Side-chain substitutions in an antibody Fv against NMB0681

The target was NMB0681, a putative sulfur carrier protein from Neisseria meningitidis serogroup B. Its site combined a short loop with helical surface, where hydrophobic side chains lay beside positively charged ones.

Target sequence: MNSETLDVTGLKCPLPILRAKKALAQMQQGDVLTVLATDGGAPGDFEAFCRQTGHVLLDASEQDGVFTLVVQHK

Starting Fv: VH: QVQLQESGPGLVKPSQTLSLTCSFSGFSLDAFGSTVGWIRQPSGKGLEWLAHIFGSGSIHYNPSLKSRLTISKDTSKNQVSLKITSVTAADTAVYFCAHADWLSLEKNYWGQGTLVTVSS VL: DIQMTQSTSSLSASVGDRVTITCRASQSIKDDLNWYQQKPGKAVKLLIYYASSLRSGVPSRFSGSGSGTDYTLTISSLQQEDFATYFCQQYYNLPWTFGQGTKLEIK

Backbone model:
Amino acid sequence: MNSETLDVTGLKCPLPILRAKKALAQMQQGDVLTVLATDGGAPGDFEAFCRQTGHVLLDASEQDGVFTLVVQHK
Amino acid sequence: QVQLQESGPGLVKPSQTLSLTCSFSGFSLDAFGSTVGWIRQPSGKGLEWLAHIFGSGSIHYNPSLKSRLTISKDTSKNQVSLKITSVTAADTAVYFCAHADWLSLEKNYWGQGTLVTVSS
Amino acid sequence: DIQMTQSTSSLSASVGDRVTITCRASQSIKDDLNWYQQKPGKAVKLLIYYASSLRSGVPSRFSGSGSGTDYTLTISSLQQEDFATYFCQQYYNLPWTFGQGTKLEIK
């Protein structure tokens, strides 16, 4: 099981999702992608993205205006 | 099948507001990742992206025209509208609406376009 | 803004020819590139997405290649219905931007 971090701070919808989708396509089942985002819609977008794709949103937190979204590859 | 159709005034006088409507079928704008956007093409020139709107209500405009543009949606009517204020001859173009989907990038569909001429 | 440049505005060719159309980005766009076909009075048609992925239903004579800043659309054996204008478009960063287009004409 591998983990990677993707920094999409400063990017706005749809770019955080597009970057995450591209990163996950290079990963294997059970691998974990940690996404850092500042777009206010990112938590909702990632929750919906995981529901539609079958990836698992393990955690969604915020500190100092930065969302941390932890996605496990299906 | 996905279809989009633009409608507009055909002719608009300088300084007026240009209003365009995109009517669509065969997809839901409320689906996650779904967008409708506007692109224009002046005669003999390239394409210029203007704006897009998501089902969530998220909106982005081309910064070069941002102060003059307003995009909105009416999902109950399957319509997206664009307004451009204070038009000049430079706004004469064929206007296209298009659907794109972030989850399935091959889902990309355009209308046939509508000509808008700005002339006194 | 990322500028997309198609250096050839018009290209003459005959049915059966192999045709190559190029597109250059002002910075790396990491394969976030579409190719479109435009015919007068008709809806613009997506051919290639993600630089090299052929859209379902598009003839296999169309292909896309390249990476980074340099991308190519190839038509391996030109057909009568392929005479049109071809545009590239990047979706790496907003605003979305297009090449100026390459018009493919009958020789």

Binder residues are marked VH or VL, and unmarked residues belong to the target; numbering is sequential along each chain. The loop presented K12, C13 and P14. One helical stretch supplied the hydrophobic L15, I17 and L18 and the basic R19, K21 and K22, and another supplied D45, A48, F49 and Q52.

All structures here were predicted, and every binding outcome was computed from them, not measured. Each round altered the parent, meaning the best design up to that point.

Round 1. With VH S58A, the binder was predicted to hold the target about as tightly as before. This CDR-H2 serine had only grazed C13, and alanine made no lasting contact. A hydrogen bond from VL N93 to R19 also disappeared, at no evident cost. The parent stayed.

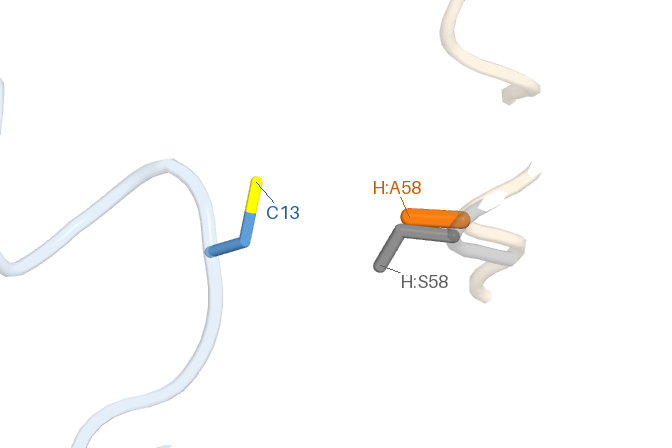
VH S58A near target C13, with the old side chain in gray, the new one in orange and the target residue in blue. The close-ups each come from a single predicted structure, whose polar contacts are dashed; a bond that most other predictions lack is treated as absent in the text.

Round 2. Introducing VH S58M and VL D32Q sharply lowered predicted affinity, and neither was kept. Methionine found no stable contact. In CDR-L1, glutamine traded the aspartate's salt bridge with K22 for packing and a hydrogen bond with R19. VH L105 and VL Y91 gained contact with L18, but VH F32 left Q52, and hydrogen bonds from VH H60 to C13 and VL K30 to K22 vanished. Losing the charge pair was a plausible cause, though neither substitution was tested alone.

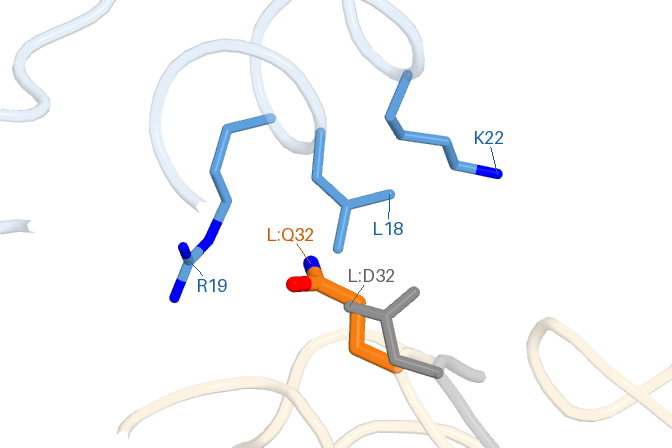
VL D32Q with target L18, R19 and K22.

Round 3. Together, VH W102F and VL K30D made the binder stickier in the model, and this became the parent. In CDR-H3, tryptophan had rested against P14 and L18; the smaller phenylalanine reached I17 as well. In CDR-L1, aspartate preserved the backbone hydrogen bond to K22 and added packing and a salt bridge, replacing a like charge with an opposite one. Either substitution, or both, could have supplied the gain.

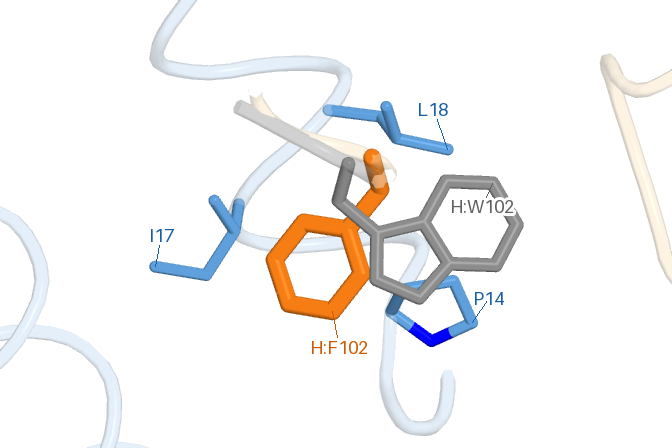
VH W102F with target P14, I17 and L18.

Round 4. Against the parent, VH F54L with VH S104E roughly tied on predicted binding and was not adopted. In CDR-H2, leucine kept the phenylalanine's contact with P14 but not C13. Neither serine nor glutamate at VH 104, in CDR-H3, engaged the target steadily. VH L103 lost its backbone hydrogen bond to K21, and VL W96 its contact with P14, without an apparent net penalty.

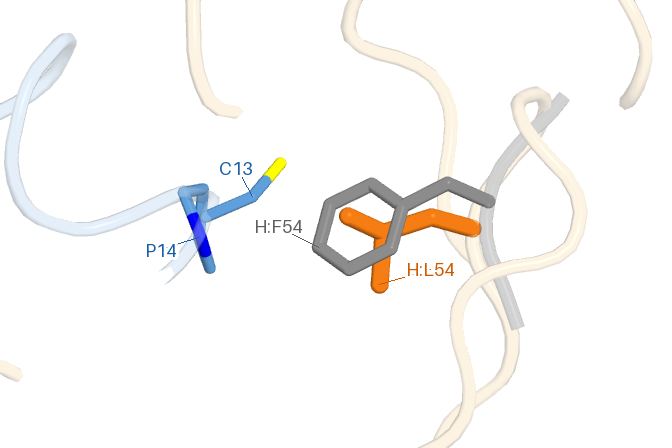
VH F54L with target C13 and P14.

Round 5. When VL D30H and VL D32V were assessed, the binder fell far below the parent in computed binding, so both were dropped. Each aspartate had formed a salt bridge with K22, and neither replacement carried a negative charge. The variant could not be placed reliably on the target, so the suspicion that lost charge pairing caused the decline rested on the parent's contacts alone.

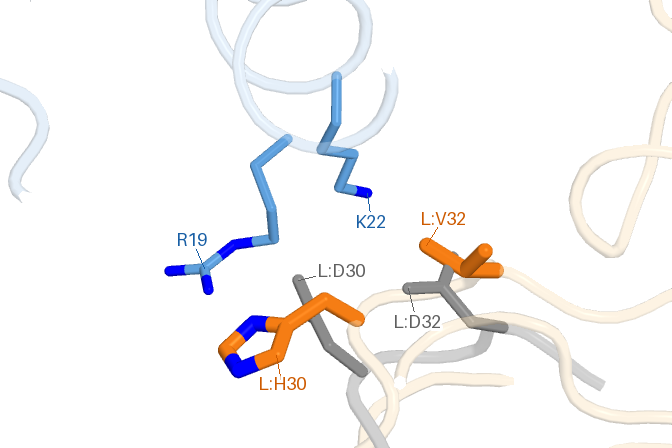
VL D30H and VL D32V with target R19 and K22.

Round 6. After VH T35L and VH F54T, the binder was expected to bind much as before, and the parent stood. At VH 35 in CDR-H1, previously without steady contact, leucine brushed P14. Threonine at VH 54 gave up the ring's packing against C13 and P14 and only skimmed C13. VH S58 settled against C13, while VL W96 left L15. An aromatic ring at VH 54 seemed dispensable, although its neighbors may have compensated.

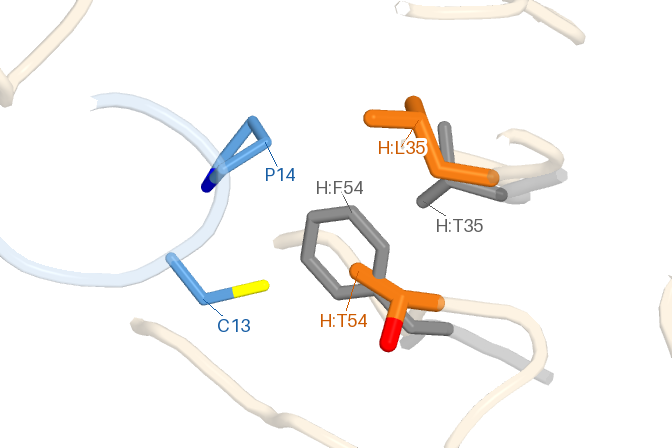
VH F54T and VH T35L with target C13 and P14.

Round 7. With VH F32K and VL D30K, the binder was predicted to bind far less tightly, and the pair was discarded. VH F32, in CDR-H1, had lain against D45, A48, F49 and Q52. No dependable bound arrangement emerged for the variant, but chemistry suggested two costs: a charged lysine replaced a well-packed ring, and another put positive charge where an aspartate had paired with K22.

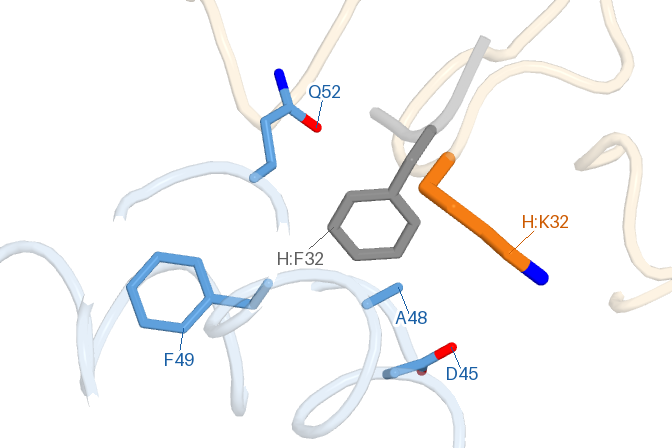
VH F32K with target D45, A48, F49 and Q52.

Round 8. Introducing VL D30G and VL N93W greatly reduced modelled affinity, leaving the parent in place. Glycine retained the backbone hydrogen bond to K22, which needs no side chain, but lost the packing and salt bridge. In CDR-L3, asparagine had lightly touched L11, L15 and R19, whereas tryptophan leaned on L11. VL D32 also gained a salt bridge with R19. The loss at K22, the bulk of tryptophan, or both may have outweighed these additions.

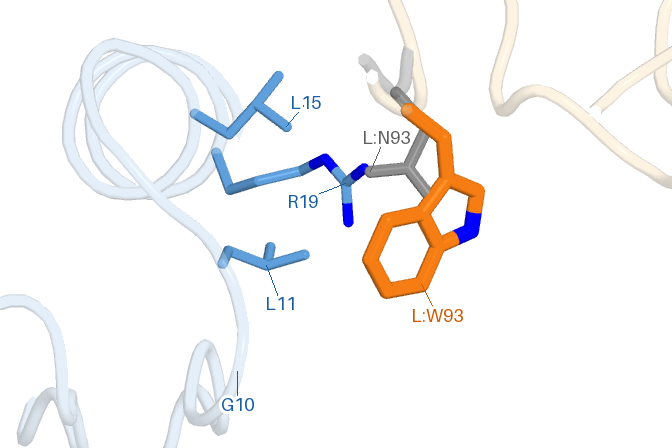
VL N93W with target G10, L11, L15 and R19.

Round 9. VH F32K and VL D30Y rendered the binder much less sticky in the prediction, and neither was retained. The substitutions removed the ring that met A48 and F49 and one of the acids paired with K22. As in round 7, the complex was too uncertain for new contacts to be read. Tyrosine in place of lysine at VL 30 brought no rescue, but the cost of VH F32K alone remained unknown.

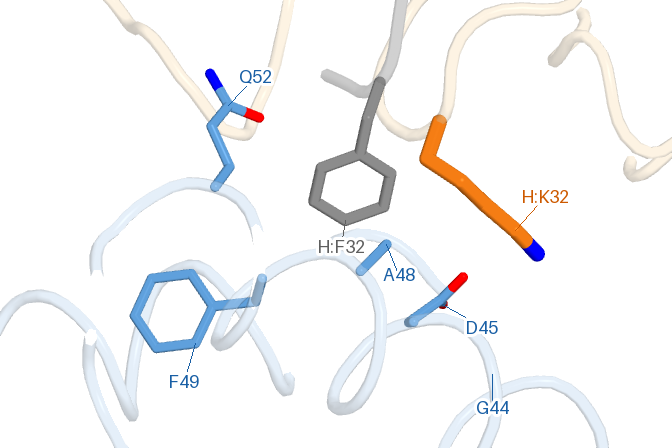
VH F32K with target G44, D45, A48, F49 and Q52.

Round 10. Compared with the parent, VL D30E came out about level on computed binding, so aspartate stayed. Glutamate reproduced the backbone hydrogen bond, packing and salt bridge with K22. Elsewhere, VH F102 gained contact with C13 and VL Y50 lost contact with K22. This single substitution suggested that the acid's exact length mattered little.

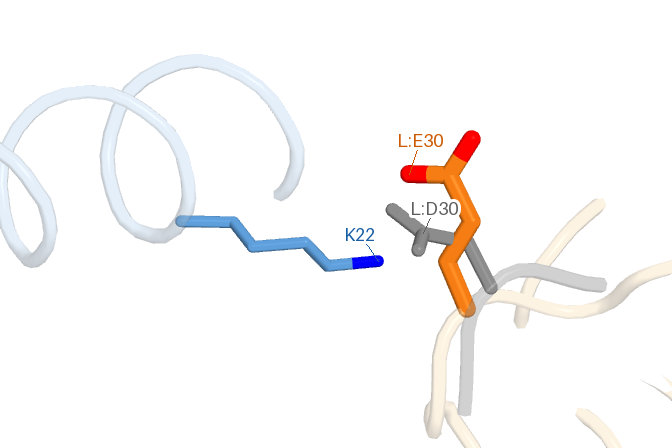
VL D30E with target K22.

Round 11. Assessed with VH F54L and VL R55A, the binder slightly outperformed the parent in predicted binding and replaced it. Leucine covered C13 and P14 as phenylalanine had. VL 55, in CDR-L2, had no persistent target contact before or after, so the contacts did not explain the gain. Removing a positive charge may have helped against this basic site, but that was only an inference.

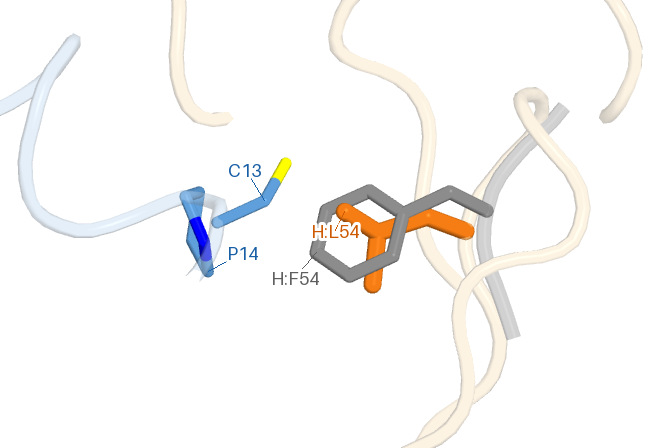
VH F54L with target C13 and P14.

Round 12. After VH A31K and VL W96L, the binder was expected to bind more loosely, and both were set aside. In CDR-H1, lysine just reached Q52, where alanine had made no steady contact. In CDR-L3, tryptophan had packed against L15, and the smaller leucine lost that contact. Reduced hydrophobic packing was a reasonable explanation, though the added positive charge could also have contributed.

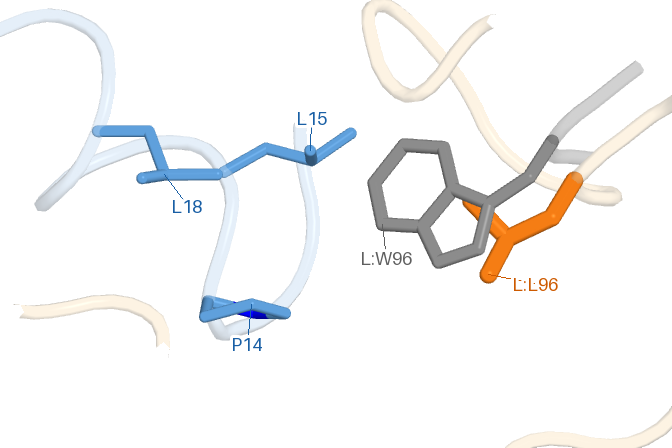
VL W96L with target P14, L15 and L18.

Round 13. With VH F102W and VL W96L, modelled binding was far weaker, and the parent was kept. Leucine at VL 96 again lost L15. Tryptophan at VH 102 met P14, I17 and L18 just as phenylalanine had, so its contacts did not explain why this drop exceeded that of round 12. Taken with round 3, the result hinted that the smaller ring fitted better, although that exchange was never made alone.

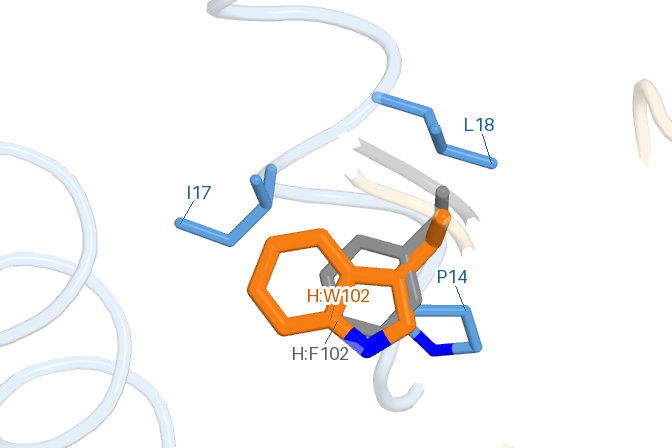
VH F102W with target P14, I17 and L18.

Round 14. Introducing VH S58A slightly raised predicted affinity, and the substitution was kept. Neither serine nor alanine held a steady contact with the target, leaving the gain unexplained. The same substitution had tied in round 1, so its small benefit may have depended on the surrounding sequence or reflected variation between predictions.

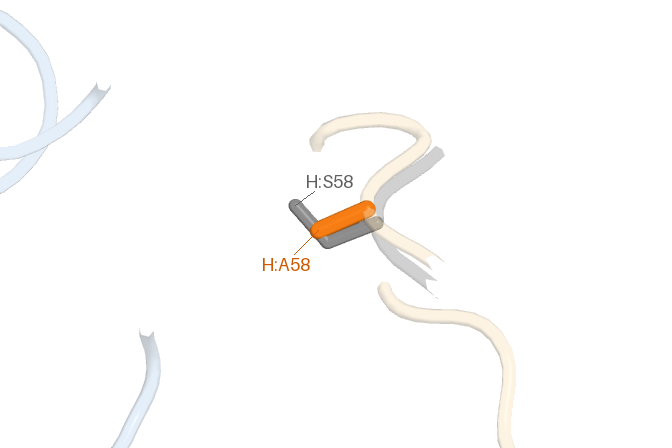
VH S58A, with no target residue close enough to be drawn.

The round 14 design was the best overall, with a confidently modelled interface and far better predicted binding than the start. It carried VH F54L, VH S58A, VH W102F, VL K30D and VL R55A.

Final Fv: VH: QVQLQESGPGLVKPSQTLSLTCSFSGFSLDAFGSTVGWIRQPSGKGLEWLAHILGSGAIHYNPSLKSRLTISKDTSKNQVSLKITSVTAADTAVYFCAHADFLSLEKNYWGQGTLVTVSS VL: DIQMTQSTSSLSASVGDRVTITCRASQSIDDDLNWYQQKPGKAVKLLIYYASSLASGVPSRFSGSGSGTDYTLTISSLQQEDFATYFCQQYYNLPWTFGQGTKLEIK

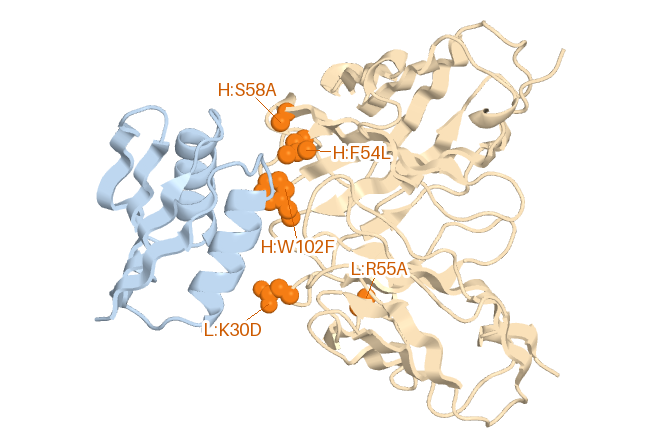
The whole final complex, with the target in pale blue, the binder in pale orange and side chains that differ from the start as orange spheres.

Overall, the predictions favored acidic side chains facing K22: aspartate or glutamate at VL 30, and aspartate at VL 32. They also favored hydrophobic packing across the rest of the site, with VH F32 against I17 and the surface around F49, VH F102 against P14, I17 and L18, and VL W96 against P14 and L15. VH H60, VH L103 and VL Y92 supplied hydrogen bonds to C13, K21 and R19 respectively, but were never varied. VH 54 was more tolerant, accepting phenylalanine, leucine or, alongside VH T35L, threonine, and a small residue sufficed at VH 58.

The predictions argued against removing either CDR-L1 acid, putting lysine at VH 32, or shrinking VL W96 to leucine. Each of those warnings came from paired substitutions, so the individual costs remained uncertain.